Client: My target is a SufE family protein from a Gammaproteobacteria bacterium, possibly just one domain of it, and I have a 79-residue minibinder. How does the starting design sit?

Target sequence: MDIETFVANFEFLGDWDQRYAYITELGTRLPHMDEALKTEPNRVQGCMSKVWVTGGPHPNDPHRVHLLAEGEGPIVQGLVALLVMIYQDKTPDEIAAIDIDEMFVRLGLDEHLSPNRHIGMYAMVRMIQDIAQKVATTG

Starting binder: MDERLKKLDEILDKKKIDKEDKEEAMSLMKELIEEYKDDHPEEKIKHIEGMLEAFKASKRPKHDREIIKIIRDALKELQ

A model of the two together, with the target as the first chain:
Amino acid sequence: MDIETFVANFEFLGDWDQRYAYITELGTRLPHMDEALKTEPNRVQGCMSKVWVTGGPHPNDPHRVHLLAEGEGPIVQGLVALLVMIYQDKTPDEIAAIDIDEMFVRLGLDEHLSPNRHIGMYAMVRMIQDIAQKVATTG
Amino acid sequence: MDERLKKLDEILDKKKIDKEDKEEAMSLMKELIEEYKDDHPEEKIKHIEGMLEAFKASKRPKHDREIIKIIRDALKELQ
């Protein structure tokens, strides 16, 4: 499922219980990370929940960034899956151009995420941007 | 109590937290982290640093008060 289909379905849902359930369902589709990759260097700092992210050049298209991520807990995993869906398999330039603030406003998440989850989401976004920058410079 | 923590409390007491208040809060937070980081476990310091970096990346002011409060509370644990 791509981000545009997700947004269309998400906006159709009338209440936030259904929207959070949809986010949680999205999280069930995100592959679990190999435990060997759940290391301190891959851990997203500033999150109250445990979240890991890593990535590098896509094996079949090295101009694109391929991400691996996992978070502990159903809602956190859903939010992680959402960020992966937004950023996955994009070029570093495309990643730099994404206005994540606008996306959170469009989805209403800036109003409905707790401050701790807000901090955690931006901490993960920053780490994704750092991964993308490394792909761009080693590329 | 550290004077910079008192200043963060003064910022939190304002009716509205504007861009200058956010920048002052971030500067105070950075100073507090740098002063106390060698006296505490690296994991704890990295967590607080990660929150500060995420706060710098956030462009929406709606959550500024609550984020400042969360980071200020974590910084109080360094005293």

Consultant: Every structure and outcome here comes from computational prediction, so real binding may differ. The binder uses its third and fourth helices and the loop between them. Its Met51, Ile67 and Ile70 gather around the target's Ile119, while its Ala54 lies against Ile119, Tyr122 and Ala123. Binder Lys46 and His47 meet the target loop from Gln45 to Met48, and binder Lys59 and Arg60 rest on target Asp101. Salt bridges join binder Glu53 to target Arg126 and binder Lys62 to target Glu111.

Client: Take that as the reference, meaning the best design so far. What's I67W likely to do to binding?

Consultant: Likely diminish it. Ile67, on the binder's fourth helix, packs against target Ile119. With tryptophan there, the binder has no reliable predicted placement. I infer that the large indole crowds a spot suited to a smaller aliphatic side chain. Ile67 stays.

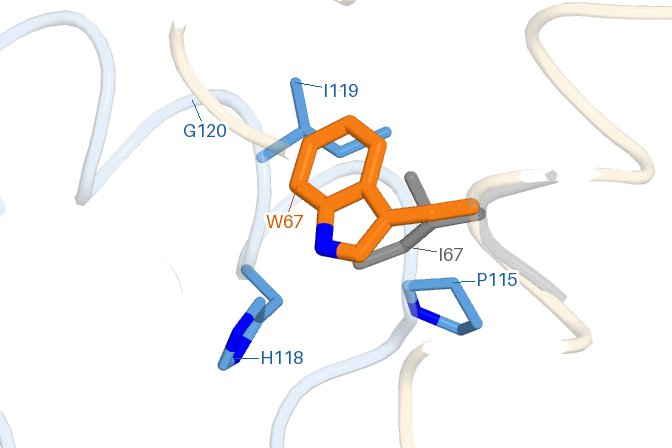
I67W overlaid on the reference pose near target Pro115, His118, Ile119 and Gly120, with the old side chain gray, the new one orange and target residues blue. Dashes in these pictures mark polar contacts in a single prediction; only those that persist from model to model count as bonds in the text.

Client: Imagine a binder that differs from the reference only by M51N. How would its affinity compare?

Consultant: Lower predicted affinity. Met51, on the third helix, reaches both Gly46 and Ile119 of the target, and the asparagine version finds no convincing pose. A short polar amide is probably a poor substitute for a long, flexible, greasy side chain here, so we keep methionine.

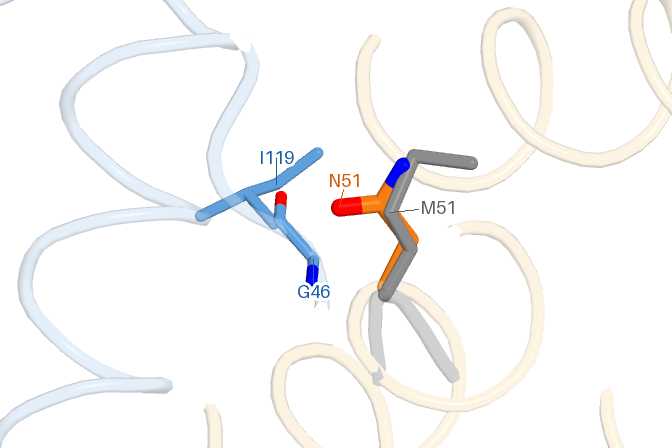
M51N overlaid on the reference pose, beside target Gly46 and Ile119.

Client: Does K46E strengthen binding?

Consultant: No, predicted binding gets weaker. The binder's Lys46, also on the third helix, leans on target Gln45. Reversing its charge leaves the docking uncertain. The target's Glu40 belongs to this part of the site, so an acid may be unwelcome. The lysine remains.

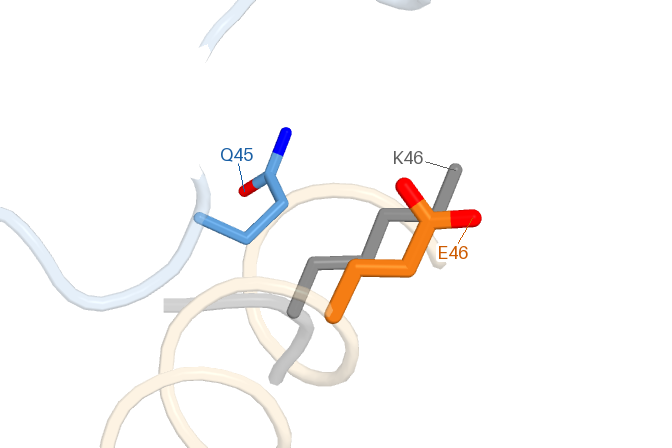
K46E on the binder, with target Gln45.

Client: Should I expect E66K to boost binding?

Consultant: No, expect a decline. Glu66, on the binder's fourth helix, lies against target Pro115, and the lysine variant has no dependable pose. Touching a proline doesn't explain a charge preference, so the cause is unclear. We leave Glu66 alone.

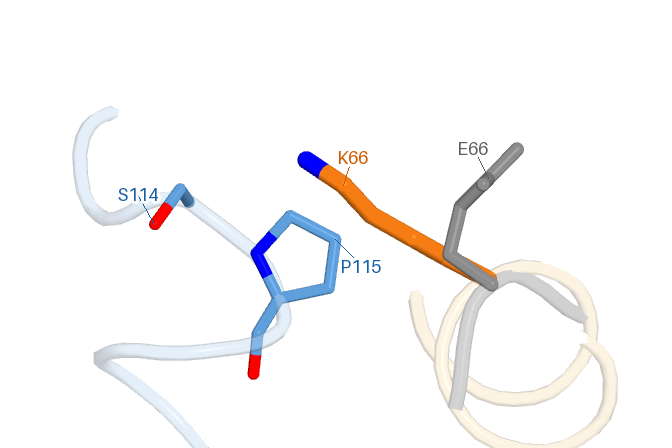
E66K overlaid on the reference pose, near target Ser114 and Pro115.

Client: What's A57Y+E66K likely to do?

Consultant: Likely reduce binding. Ala57, at the end of the binder's third helix, only grazes target Asp101 and Tyr122, while Glu66 rests on Pro115. With both swaps, the binder's position is again uncertain. E66K is unfavorable by itself, so this round shows only that tyrosine doesn't rescue it. Neither is kept.

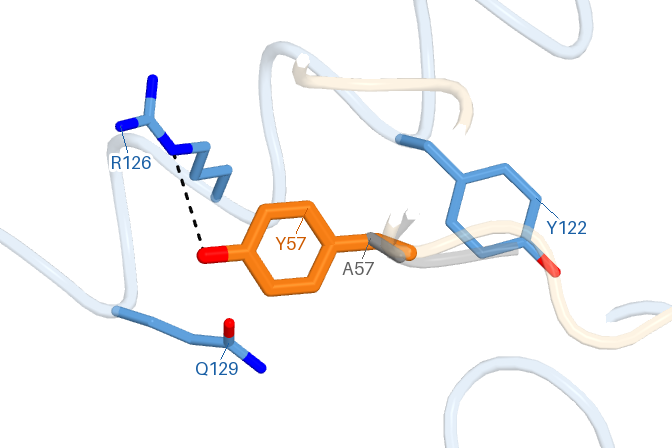
A57Y, with target Tyr122, Arg126 and Gln129.

Client: Suppose the only difference is E43D. How would affinity compare?

Consultant: Comparable, roughly unchanged in the prediction. The binder's Glu43, on the third helix, just brushes the target's Arg43, and the shorter aspartate makes no lasting contact. The charge is preserved and there seems little to lose at this edge. The reference stands.

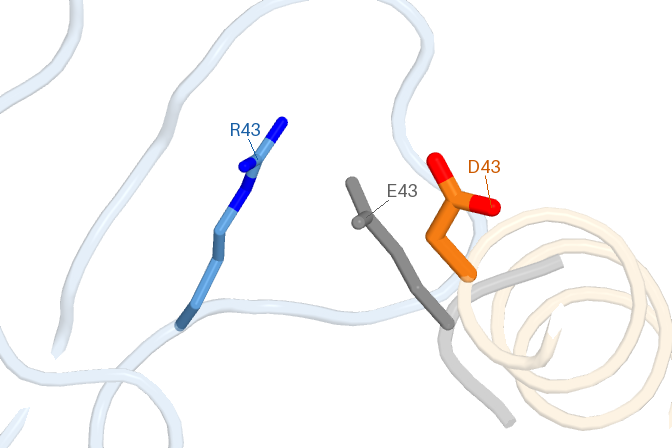
E43D on the binder, with the target's Arg43.

Client: Does A57V strengthen binding?

Consultant: Yes, predicted binding becomes much stronger. Where alanine hardly reaches the target, valine packs against its Tyr122, Val125 and Arg126. The branched hydrocarbon probably fills unused space beside an aromatic ring, another valine and the arginine's aliphatic stem.

Elsewhere, binder Lys46 gains a salt bridge to target Glu40. Binder Lys62 gains one to target Asp110 while losing its packing on Glu111. Binder Lys56 comes near target Arg126, a like-charge pairing that the design seems to tolerate. A57V enters the reference.

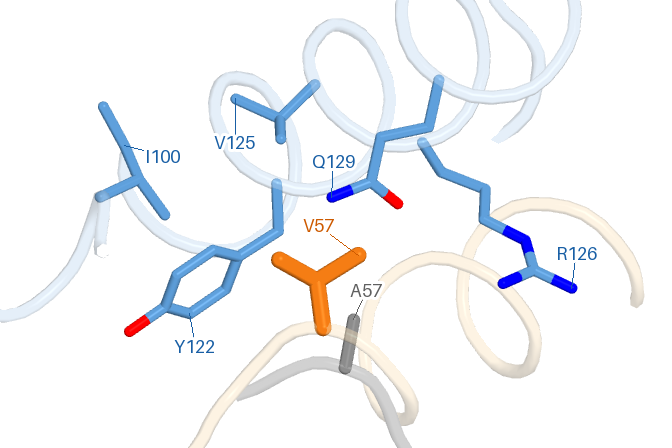
A57V among target Ile100, Tyr122, Val125, Arg126 and Gln129.

Client: Should I expect H63I to boost binding?

Consultant: Yes, a boost is likely. In the reference, His63 on the binder's fourth helix touches target Asp110 and His118 and hydrogen bonds to the latter. Isoleucine gives up that bond and packs on Asp101, His118 and Tyr122. Binder Lys56 also settles against target Arg126, while Lys62 loses its bridge to Asp110. My reading is that nonpolar contact with the target's rings is worth more here than the hydrogen bond. We carry H63I forward with A57V.

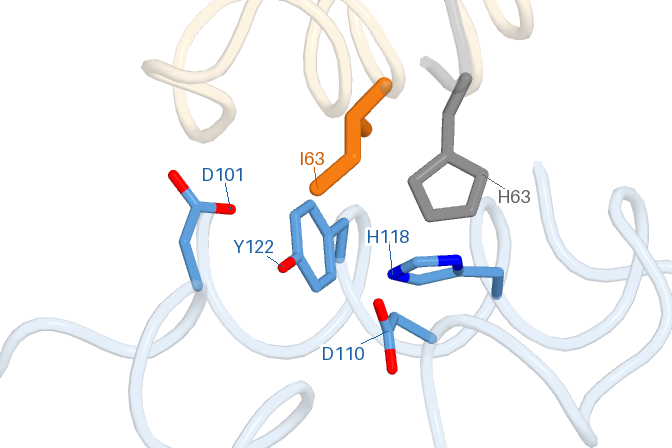
H63I with target Asp101, Asp110, His118 and Tyr122.

Client: What's K46Y likely to do to binding?

Consultant: Likely weaken it. Tyrosine still packs on target Gln45, but it cannot make the binder lysine's salt bridge to Glu40. The bridge from binder Lys62 to target Glu111 disappears too. Since both an acid and a neutral ring fare worse, I infer that this position benefits from positive charge. Lys46 stays.

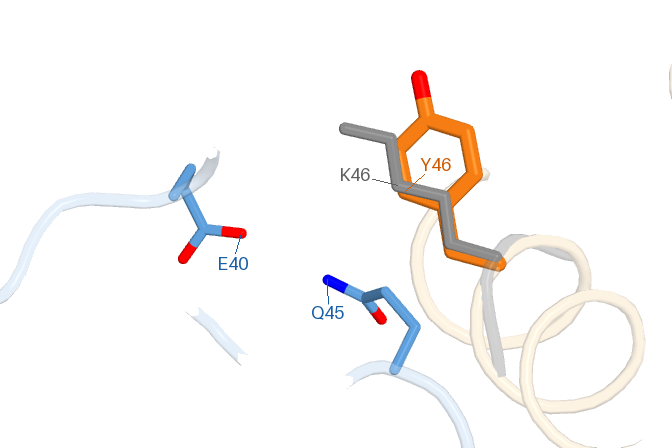
K46Y beside target Glu40 and Gln45.

Client: Picture the reference with just I45V. How would its affinity compare?

Consultant: Higher predicted affinity. Neither isoleucine nor valine at this position on the binder's third helix makes steady contact with the target. The visible change is elsewhere, as binder Glu66 regains packing on target Pro115. A smaller side chain might let the helices settle differently, but the contacts don't establish why it helps. I45V joins the reference.

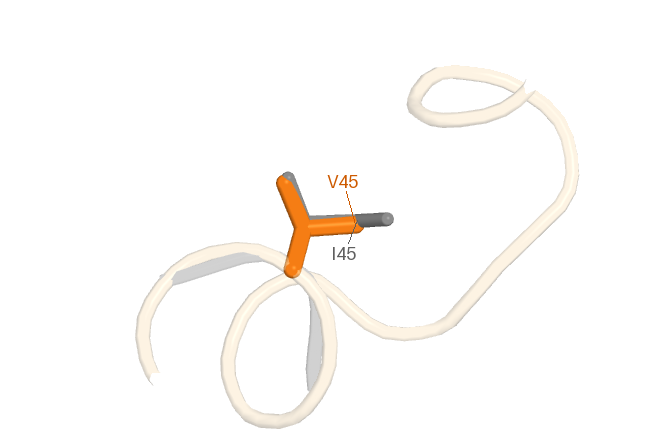
I45V on the binder, with no target residue close enough to draw.

Client: Does S58A strengthen binding?

Consultant: No, it is predicted to weaken it. Ser58 sits in the binder's connecting loop against target Tyr122, and alanine keeps that contact. The differences lie around it. Binder Ile63, which in the current reference has drifted off Tyr122, returns there but leaves Asp101. Binder Arg60 loses its backbone hydrogen bond to target Asp101, and Lys56 comes off target Arg126. Removing the hydroxyl may shift this loop unfavorably in its present sequence. This variant is set aside.

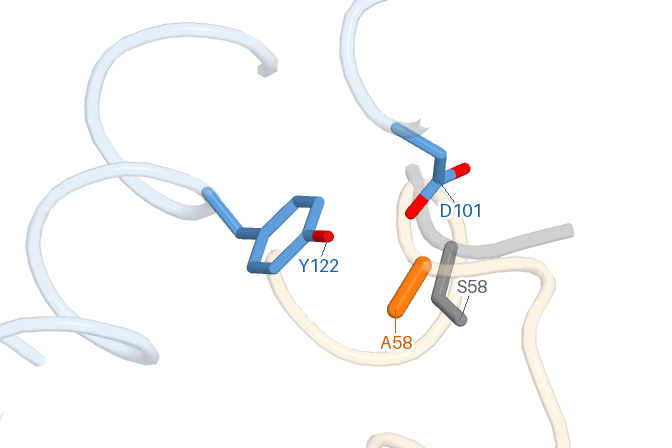
S58A with target Asp101 and Tyr122.

Client: Should I expect a boost from R60H?

Consultant: No, expect a drop. Arg60, in the same binder loop, packs on target Asp101 and Val105, forms a salt bridge with Glu102, and has that backbone hydrogen bond to Asp101. Histidine retains only the backbone bond. Binder Lys56 also leaves target Arg126, and binder Glu66 loses a hydrogen bond to target His118. The ring may sit awkwardly and disturb the wider fit, though that is an inference. Arg60 stays for this round.

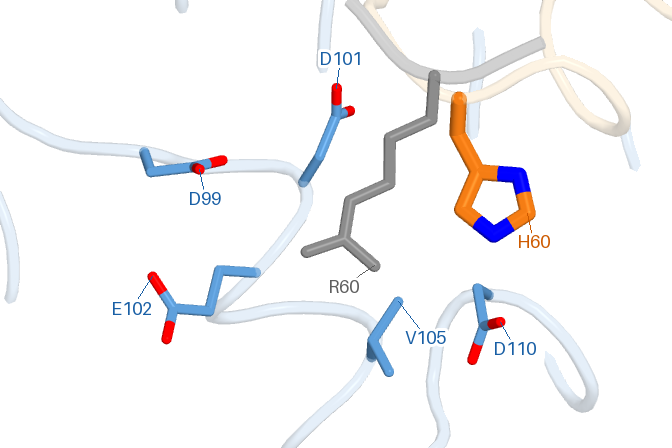
R60H near target Asp99, Asp101, Glu102, Val105 and Asp110.

Client: What's E53K likely to do?

Consultant: Likely diminish binding. Glu53, on the binder's third helix, forms a salt bridge with target Arg126, although it also lies near the like-charged Asp130. Lysine still packs on Arg126 but replaces attraction with a meeting of positive charges, and binder Arg60 loses its backbone bond to target Asp101. Pairing with the arginine apparently matters more than avoiding the aspartate. We keep Glu53.

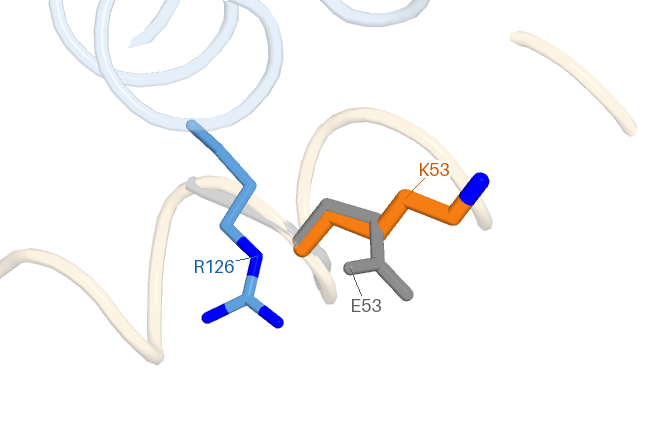
E53K beside target Arg126.

Client: Imagine only R60N differs from the reference. How would affinity compare?

Consultant: About the same, by prediction. Asparagine packs on target Asp101 but gives up the backbone bond, the Val105 contact and the Glu102 salt bridge. Binder Ile63 also leaves Asp101. So the arginine's contacts seem dispensable, and losing them can't by itself explain the histidine result. The reference is unchanged.

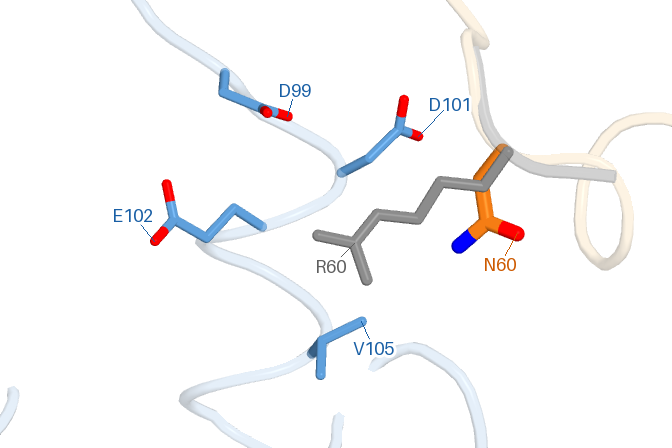
R60N near target Asp99, Asp101, Glu102 and Val105.

Client: Does M51N strengthen binding when made in the current reference?

Consultant: No, predicted binding is weaker again. This time there is a pose to inspect. The binder's asparagine still touches target Ile119 and trades methionine's packing on target Gly46 for a hydrogen bond to its backbone. That bond probably doesn't repay the lost nonpolar surface and the cost of taking an amide out of water. Met51 stays.

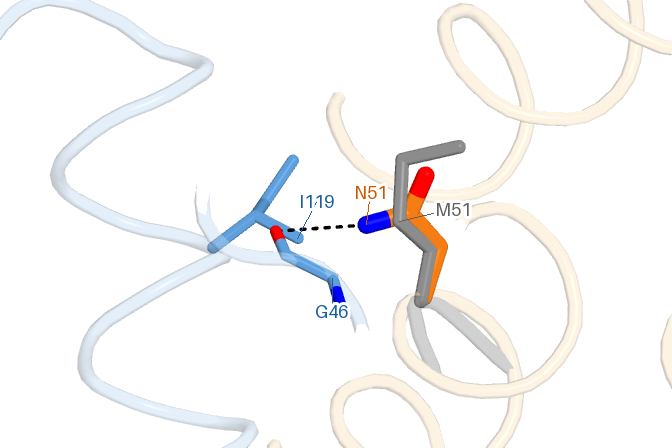
M51N with target Gly46 and Ile119.

Client: Should I expect S58A+R60N to boost binding?

Consultant: Yes, a boost is likely. Binder Ala58 holds serine's place on target Tyr122, while Asn60 drops arginine's bonds and only skims Asp101, Val105 and Asp110. Binder Lys62 gains a hydrogen bond to the backbone of target Asp110 and loses its Glu111 bridge. Binder Ile63 moves from Asp101 to Tyr122, and Lys56 stops packing on Arg126.

Separately, S58A is unfavorable and R60N neutral, so the predicted gain belongs to the pair. Perhaps the loop settles differently when both change, but the contacts don't settle the mechanism. Both swaps are kept.

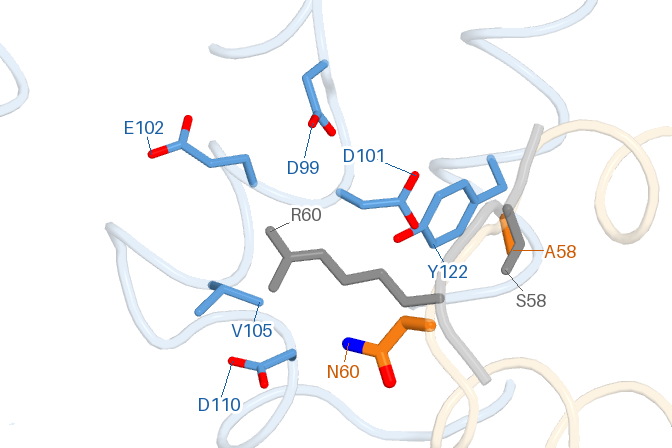
S58A+R60N with target Asp99, Asp101, Glu102, Val105, Asp110 and Tyr122.

Client: Which design comes out best overall?

Consultant: The one carrying I45V+A57V+S58A+R60N+H63I. It is predicted to bind far better than the start, with a confidently modelled interface.

Final binder: MDERLKKLDEILDKKKIDKEDKEEAMSLMKELIEEYKDDHPEEKVKHIEGMLEAFKVAKNPKIDREIIKIIRDALKELQ

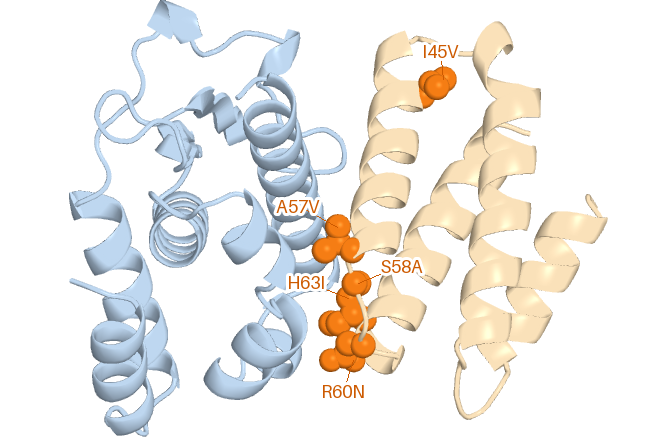
The whole final complex, with the target pale blue, the binder pale orange and side chains that differ from the start as orange spheres.

Client: So what does this target want from a binder?

Consultant: The predictions favor compact nonpolar packing along the target's helical surface from Pro115 to Arg126. Binder Met51, Ala54, Ile67 and Ile70 cover target Ile119. Valine at binder position 57 brings the largest gain, against Tyr122, Val125 and Arg126, and isoleucine at 63 suits His118 and Tyr122.

Around that core, they favor a positive side chain at binder position 46 for target Glu40, an acid at 53 for Arg126, and glutamate at 66 beside Pro115 and His118. Valine is preferred at binder position 45, away from the interface, and Ala58 is favored when paired with Asn60.

They disfavor tryptophan's bulk at 67, a short polar residue at 51, tyrosine at 46, histidine at 60, and charge reversals at 46, 53 or 66.